# A helical minibinder against a Bacillota glycosyl transferase family 28 protein

The binder covers a largely helical surface on its target, a glycosyl transferase family 28 C-terminal domain-containing protein from Bacillota. The site includes the hydrophobic face of the target's C-terminal helix, the loop leading into it, and a neighbouring patch formed by two other helices. All structures and binding effects described here are computed predictions, not experimental measurements.

Target sequence: MIFVTVGTHEQGMNRLFIELDKLVEKGQITDEIFAQIGYSNYIPRNYKSKKMIGYDEMDENMRKSDIVITHGGPGSIFHPLKYNKVPIVVPRNPEFNEHVDNHQILFTKRLDENSKVIGVYDIENLDETIRNYNELSKKCNNYSSSKNEFIKKFDKAVLEIM

Starting binder sequence: MSPEQQANEILLKLMEGASLVEILRDVKALAEDEEELREILAELREGFKEAEPTAGGYAEVLYHVLKKAFKKAEERQ

Predicted complex (target, then binder):
């Protein structure tokens, strides 16, 4: 299952949902897709979508999906990461009237360069990225750590700065 | 920069390999005084204890606590 979310920003992301429809029609994607499309005017023809969903439904889809495709908002990026799922990130792009500036692109690139996400900056690369997801995600640095060890490091750092 | 963007910069430092000491020095500089610093640190500690024990879980806590702290700092100016 592929879960897609673009957050609640008032500008749409039609190019993402059009590309996904095209890939499903061509048989390039055979997985079930559920998409939260926000304010996008394009209505998917080949997969299920809703405009907005509540937090519990968002969290359920983040947990149960094999692949999460998200926009470049920090909250939407960290949500799958807390479940050790490396998101495919399609940052909102001002050239397509998806955002007023390029902050999502810059934020995504820095995470991508640090192997925390899989960035897709040109929508034509989405097919290859989905197809190679298992290989690409294995190259990413998703650490699980003992909570006790992390808290000990935090407490030690607090003592040093105080 | 907005409170969100300021929180993002500290978070990116952590994800780029900065130590918790370096991150907490940035938190100290953000705080108005020692009382506020202790409140922020306590909120971080409580959040980390309840978080998913993953990089994403800890990042989510750090992001939300810092965004709130930067918003308070912005309101004081």
């Amino acid at each position: 299952m592929i879960f897609v979310t673009v957050g609640t920003h008032e500008q749409g992301m039609n190019r993402l949902f059009i590309e996904l429809d095209k890939l499903v029609e061509k048989g390039q994607i055979t997985d079930e897709i559920f998409a939260q499309i926000g304010y996008s005017n394009y209505i998917p023809r080949n997969y299920k979508s809703k405009k907005m969903i509540g937090y519990d439904e968002m969290d359920e889809n983040m947990r149960k999906s094999d692949i999460v495709i998200t926009h470049g908002g920090p909250g939407s990026i960290f949500h799958p990461l807390k479940y050790n799922k490396v998101p495919i990130v399609v940052p909102r792009n001002p050239e397509f009237n998806e955002h007023v500036d390029n902050h999502q692109i810059l934020f995504t690139k820095r995470l991508d360069e640090n192997s925390k996400v899989i960035g897709v900056y040109d929508i034509e690369n989405l097919d290859e990225t989905i197809r190679n997801y298992n290989e690409l995600s294995k190259k990413c640095n998703n650490y699980s750590s003992s909570k006790n060890e992390f808290i000990k490091k935090f407490d030690k750092a607090v003592l040093e700065i105080m | 920069m907005s409170p969100e963007q300021q929180a993002n910069e500290i978070l990116l430092k952590l994800m780029e390999g900065a130590s918790l000491v370096e991150i907490l020095r940035d938190v100290k500089a953000l705080a108005e005084d020692e009382e506020e610093l202790r409140e922020i640190l306590a909120e971080l500690r409580e959040g980390f204890k309840e978080a998913e024990p993953t990089a994403g879980g800890y990042a989510e806590v750090l992001y939300h606590v810092l965004k709130k702290a930067f918003k308070k700092a912005e309101e004081r100016q």

The binder has 77 residues in four helices. Helix 1 lies against target Phe78, Phe107, Arg110 and Leu111. Helices 2 and 3 follow the target's C-terminal stretch from Lys147 to Met162, while the next loop and helix 4 reach target Phe78, Lys82 and Tyr143. Each round mutates the parent, meaning the best design up to that point.

## Along the target's C-terminal helix

Round 1 introduces Val21Ala in binder helix 2, and the modelled interface improves. Valine touches target Ala157 and Glu160, whereas alanine reaches only Ala157. The binder loop also loses a backbone hydrogen bond to target Ser145 and a contact with Asn84. These losses do not explain the gain, but Ala21 is carried forward.

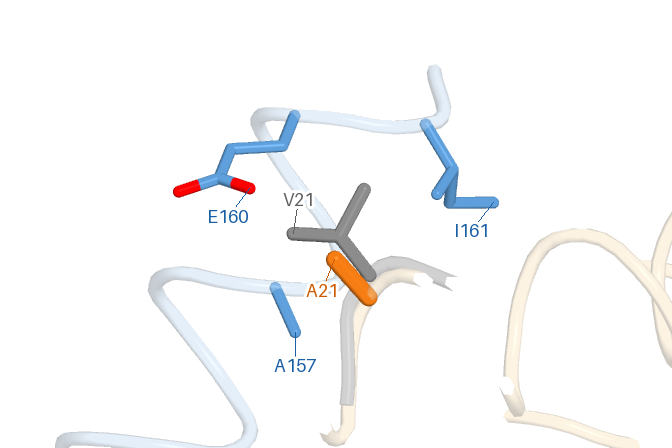
Val21Ala beside target Ala157, Glu160 and Ile161, with the old side chain gray, the new one orange and target residues blue. Each close-up shows one of several predicted models, with close polar atoms joined by dashes; a bond that most other predictions lack is treated as absent in the text.

With Tyr58Gln in round 2, the modelled interface deteriorates, so tyrosine stays. This helix 4 position still meets target Phe150, but binder Ala21 leaves target Ala157, and binder Ala55 loses its backbone hydrogen bond to target Tyr143. The cost may lie in that disturbance at the start of helix 4 more than in the missing ring.

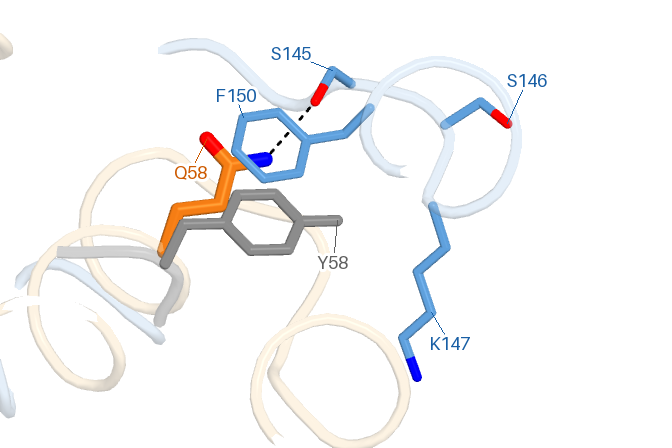
Tyr58Gln with target Ser145, Ser146, Lys147 and Phe150.

Round 3 tries Lys49Phe at the end of helix 3, and the modelled interface deteriorates. The backbone hydrogen bond to target Lys147 survives, but the contact with target Ile151 goes. A flexible, unbranched chain can probably lie along Ile151 in a way that a rigid ring cannot. The parent keeps its lysine.

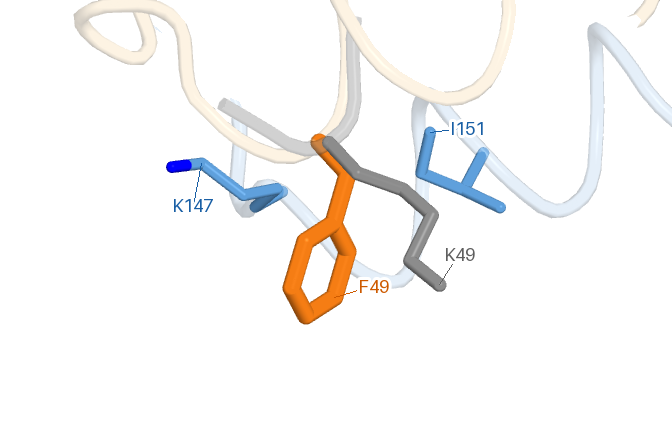
Lys49Phe next to target Lys147 and Ile151.

## Around target Lys116

Ala55Gln, in round 4, improves the modelled interface and joins the parent. At the start of helix 4, alanine offers only a backbone hydrogen bond to target Tyr143. Glutamine keeps it, rests against that tyrosine and hydrogen-bonds to target Lys116. Binder Met15 and Tyr63 also gain contacts with target Phe78 and Gly75, respectively. The amide suits a lysine neighbour, although the benefit could equally come from these adjustments elsewhere.

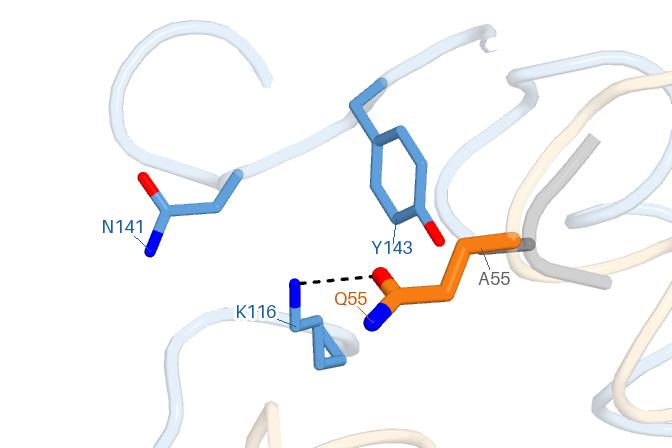
Ala55Gln among target Lys116, Asn141 and Tyr143.

Round 5 makes Met15Leu in helix 1, and the modelled interface deteriorates sharply. Methionine lies against target Phe78, Leu111 and Lys116, all of which leucine only grazes. Binder Tyr63 loses target Gly75, though Ala21 regains its contact. Since both side chains are hydrophobic, the likely issue is reach, with leucine shorter and branched. Met15 is retained.

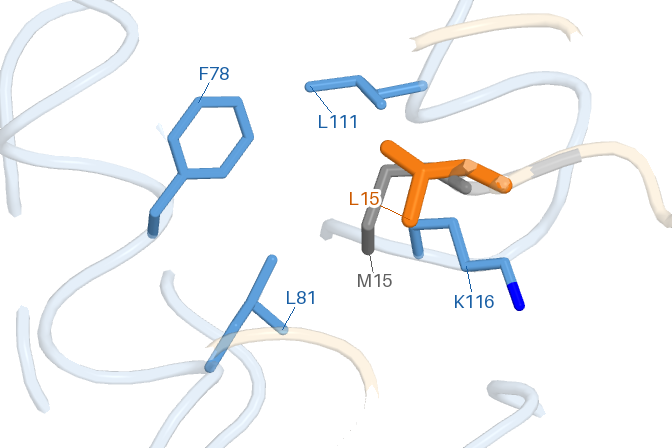
Met15Leu facing target Phe78, Leu81, Leu111 and Lys116.

## Both ends of the C-terminal helix

Round 6 combines Lys28Ser/Phe48His/Pro53Arg, and the modelled interface deteriorates severely. In the parent, binder Lys28 hydrogen-bonds to the backbone of target Ile161, Phe48 sits against target Phe150 and Phe154, and loop residue Pro53 meets target Ser145 and Lys147. The mutant cannot be placed reliably on the target, so its contacts are unknown and no single mutation can be blamed. All three are dropped.

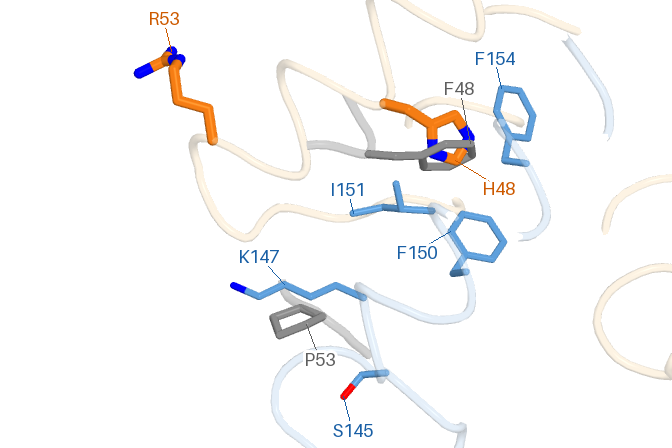
Phe48His and Pro53Arg with target Ser145, Lys147, Phe150, Ile151 and Phe154.

Lys28Ile, alone in round 7, brings a large deterioration of the modelled interface and is discarded. From helix 2, isoleucine still touches target Ile161, but its side chain cannot hydrogen-bond to that residue's backbone. Binder Glu34 and Arg38 both lose target Met162, and Tyr63 loses target Gly75. The lysine's amino group plausibly helps hold the target's C-terminal end against helix 3.

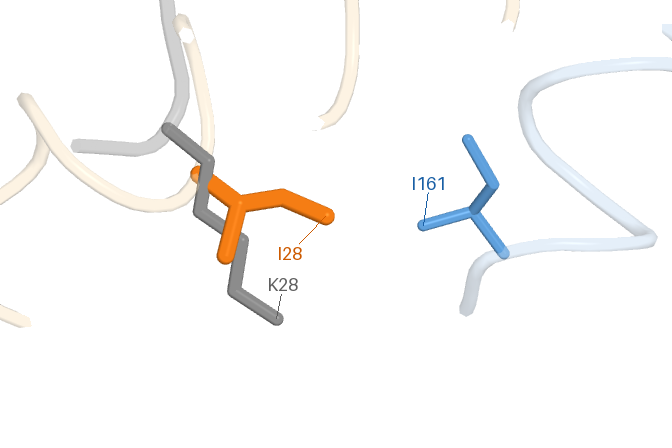
Lys28Ile beside target Ile161.

## The Phe78 patch and the Arg110 edge

In round 8, Leu14Phe/Lys49Met/Glu60Leu improves the modelled interface, and all three mutations enter the parent. In helix 1, Phe14 reaches target Phe150, where leucine had no consistent partner. Met49 preserves the backbone bond to target Lys147 and the contact with Ile151. In helix 4, Leu60 trades a salt bridge with target Lys82 for contacts with Gly75 and Phe78.

Elsewhere, binder Leu11 gains target Phe107, while binder Lys28 loses its packing against target Ile161. Better hydrophobic coverage of the target's aromatic rings is a reasonable explanation, but the credit cannot be divided among the mutations.

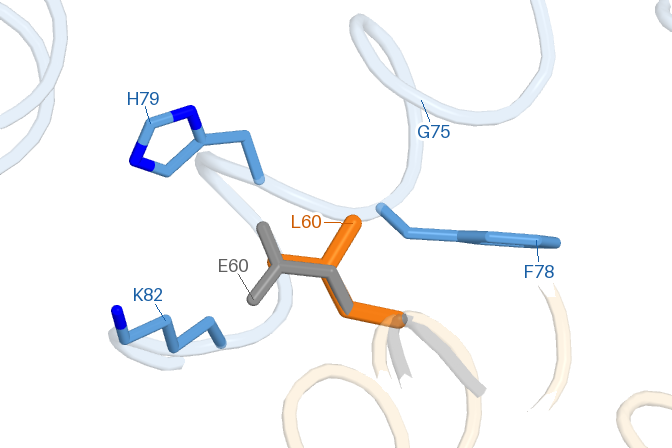
Glu60Leu with target Gly75, Phe78, His79 and Lys82.

Round 9, Glu16Thr, leaves the modelled interface essentially unchanged, and the parent stands. This helix 1 position loses its salt bridge to target Arg110 but still touches Asn114, while binder Leu60 gains target His79 and Lys82. Either the ion pair contributes little, as is common near solvent, or the new contacts offset its loss.

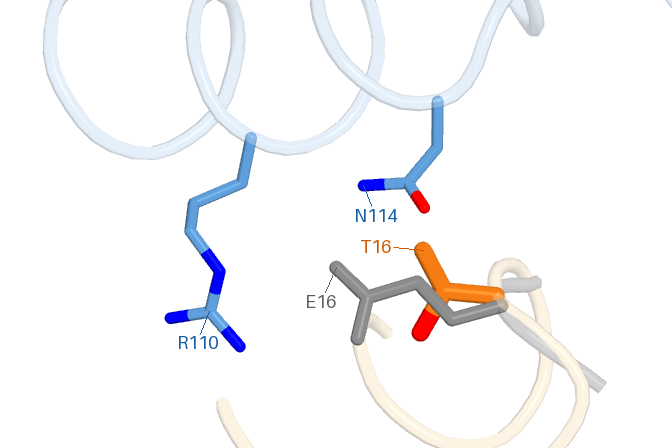
Glu16Thr near target Arg110 and Asn114.

Leu11Ile/Glu16Arg/Gly56Arg follows in round 10, and the modelled interface deteriorates greatly. None of the new residues keeps a stable hold on the target, whereas Leu11 had met target Phe78 and Phe107, and Glu16 target Arg110. Binder Gln5, Asn8 and Glu9 also lose target His103, Phe107 and Arg110, so much of helix 1 disengages. Charge repulsion at position 16, crowding at 56 and altered branching at 11 are all possible causes. The set is rejected.

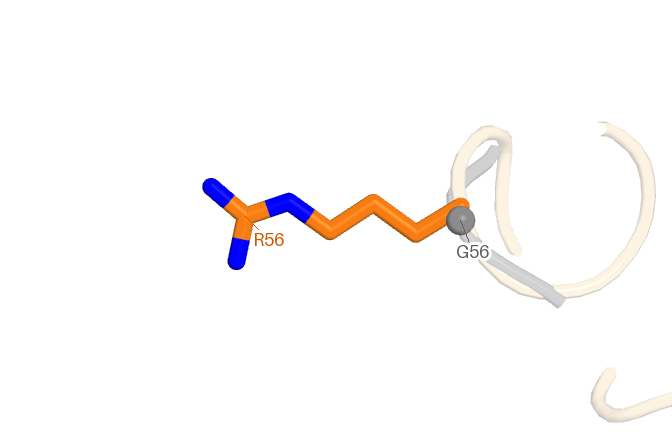
Gly56Arg with the parent binder laid onto the new pose, where no target residue is near enough to draw.

## Phe150, Phe154 and the preceding loop

The modelled interface holds steady with Leu44Ala in round 11. Alanine in helix 3 still touches target Phe154, as leucine does, suggesting that extra bulk matters little beside a ring that other binder residues also cover. With no gain, Leu44 stays.

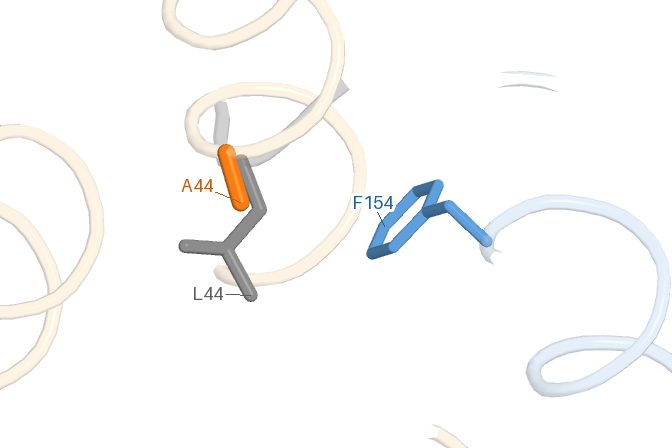
Leu44Ala against target Phe154.

Round 12 tests Phe48Tyr, with no appreciable change in the modelled interface. The helix 3 ring remains against target Phe150 and Phe154, and binder Tyr58 gains a hydrogen bond to the backbone of target Ser145. The aromatic cluster appears to tolerate a hydroxyl without benefiting from it, and the parent keeps phenylalanine.

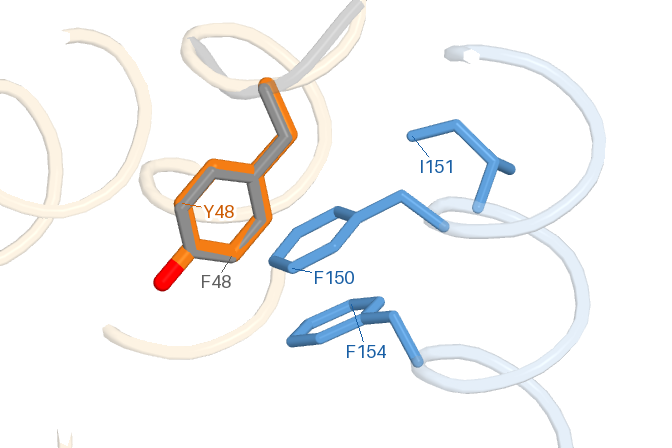
Phe48Tyr among target Phe150, Ile151 and Phe154.

After Tyr58Asn in round 13, the modelled interface is about the same, and the mutation is not kept. Asparagine maintains the contact with target Phe150, so a ring seems dispensable here. Unlike glutamine in round 2, it spares the backbone bond to target Tyr143. That may explain the difference, although the parents also differ.

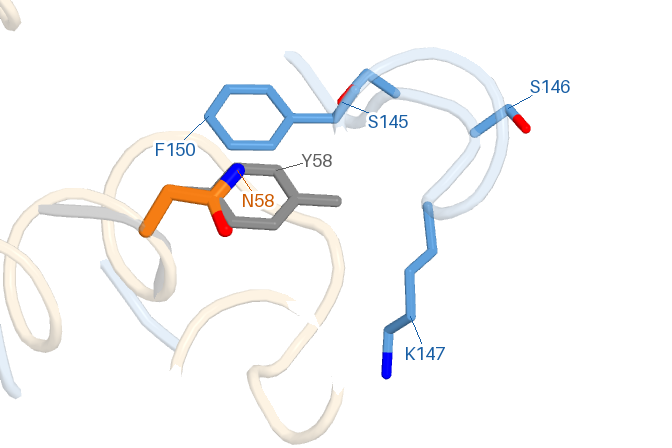
Tyr58Asn with target Ser145, Ser146, Lys147 and Phe150.

Round 14 makes the reversion Gln55Ala, and the modelled interface neither improves nor deteriorates. The side-chain contacts with target Lys116 and Tyr143 disappear, while the backbone bond to Tyr143 persists. Glutamine's earlier advantage therefore seems to depend on context, perhaps fading once the round 8 mutations are present. Gln55 remains in the parent.

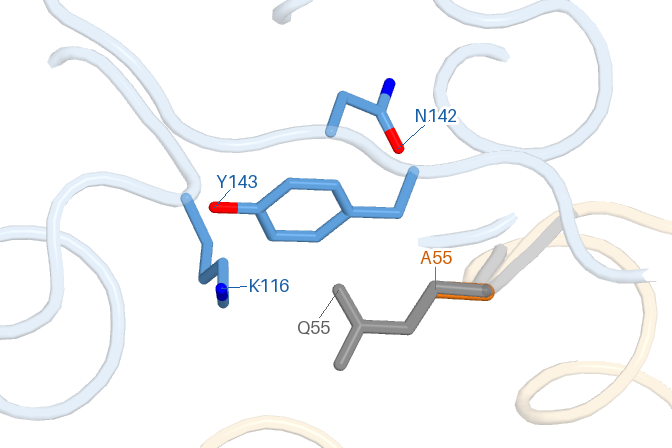
Gln55Ala beside target Lys116, Asn142 and Tyr143.

## Across the site: Phe107, Lys82 and Ile161

Leu12Ala, in round 15, makes little difference to the modelled interface and is not adopted. Leucine in helix 1 touches target Phe107, Arg110 and Leu111, but alanine retains only Arg110. Added packing of binder Glu16 against target Arg110, and of binder Lys28 against target Ile161, may compensate.

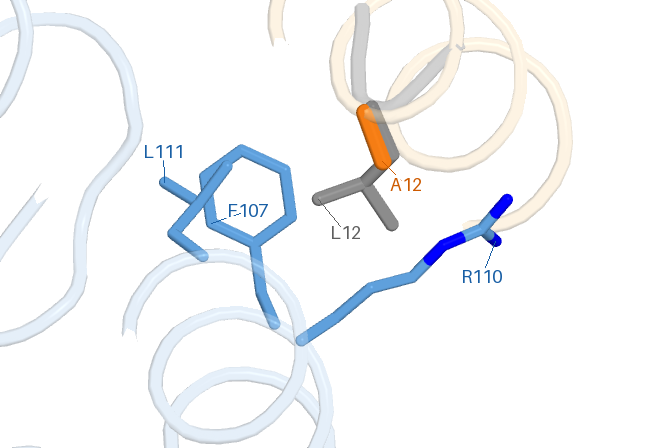
Leu12Ala facing target Phe107, Arg110 and Leu111.

Round 16 puts Gly57Glu into helix 4, and the modelled interface stays level. Glutamate settles against target Lys82, which glycine hardly reaches. Helix 4 gains contacts with target His79, Asn142 and Ser144, but the binder loop loses interactions with target Lys82 and Ser145. This looks like an even exchange, and Gly57 stays.

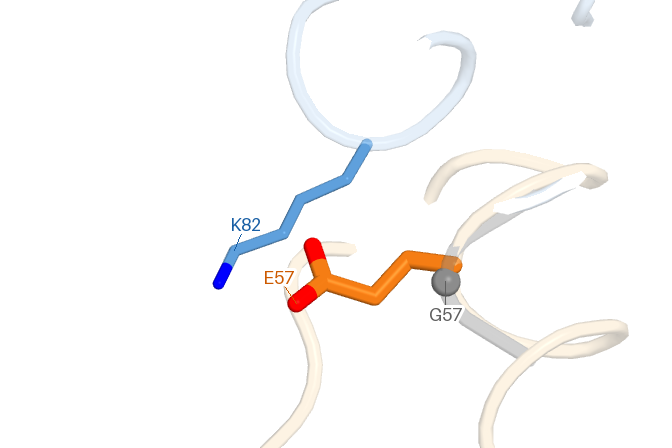
Gly57Glu next to target Lys82.

With Arg25Val in round 17, the modelled interface is much as before. Arginine in helix 2 lies along target Ile161, which the shorter valine only brushes. That contact appears to matter little, and the parent is unchanged.

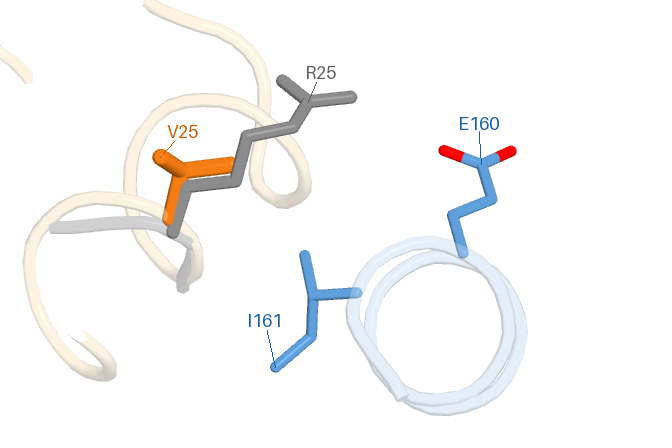
Arg25Val near target Glu160 and Ile161.

Round 18 alters helix 4 with Gly56Asp/Ala59Ile/Leu60Met, and the modelled interface deteriorates markedly. Where glycine only skims the surface, Asp56 meets target Leu81, forms a salt bridge with Lys116 and hydrogen-bonds to Asn142. Ile59 keeps target Phe78, as does Met60, which exchanges target Gly75 for Lys82.

Despite further new hydrogen bonds nearby, helix 1 gives ground: binder Leu11, Met15 and Glu16 lose target Phe107, Phe78 and Asn114, respectively. Added bulk under helix 4 may shift the binder's seating, though no mutation is isolated. None is kept.

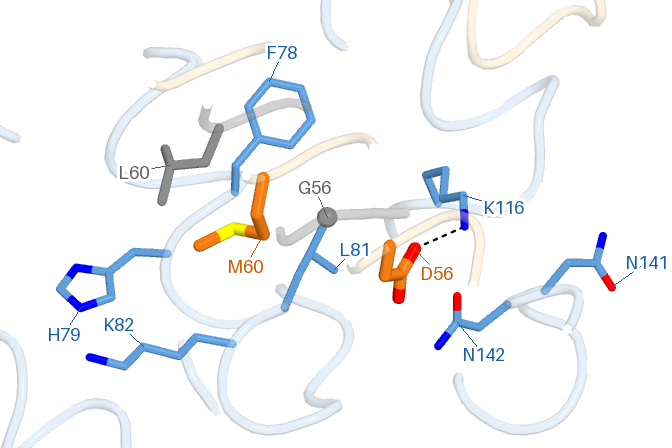
Gly56Asp and Leu60Met with target Phe78, His79, Leu81, Lys82, Lys116, Asn141 and Asn142.

## The whole interface

The best design is the parent established in round 8, carrying Leu14Phe/Val21Ala/Lys49Met/Ala55Gln/Glu60Leu. Its modelled interface is greatly improved over the starting one and is predicted with confidence.

Final binder sequence: MSPEQQANEILLKFMEGASLAEILRDVKALAEDEEELREILAELREGFMEAEPTQGGYALVLYHVLKKAFKKAEERQ

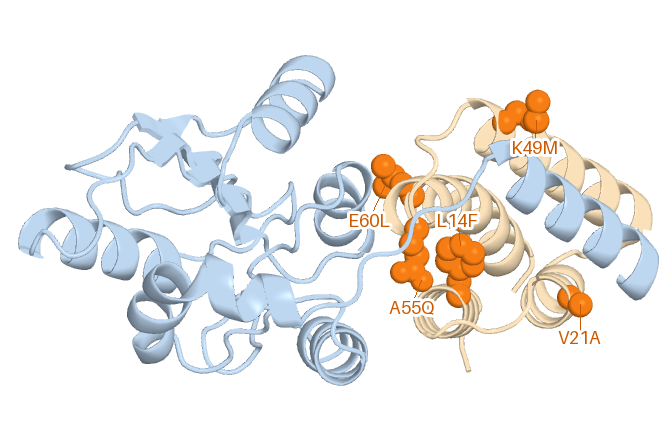
The final complex, with the target pale blue, the binder pale orange and side chains that differ from the start as orange spheres.

The predictions favor hydrophobic coverage of two target regions. Around target Phe78, Phe107 and Leu111, the binder supplies Leu11, Met15 and Leu60, with methionine strongly preferred to leucine at 15. Along the target's C-terminal helix, it supplies aromatic rings at 14 and 48, leucines at 20 and 24, a small residue at 21 and a flexible chain at 49. Phe14, Met49 and Leu60 are supported only as a group.

At the margins, the models favor hydrogen bonds to the target backbone, from binder Lys28 to target Ile161 and from the backbone of binder residue 55 to target Tyr143. Binder positions 12, 16, 25, 44 and 57 each tolerate the single substitution tried, while results at 55 and 58 vary with the residue or the parent.

The predictions argue against isoleucine at 28, phenylalanine at 49 and glutamine at 58. They also suggest caution about enlarging Gly56, although it changes only alongside other mutations. New contacts under helix 4 appear to be a poor trade when helix 1 loses its hold on target Phe78 and Phe107.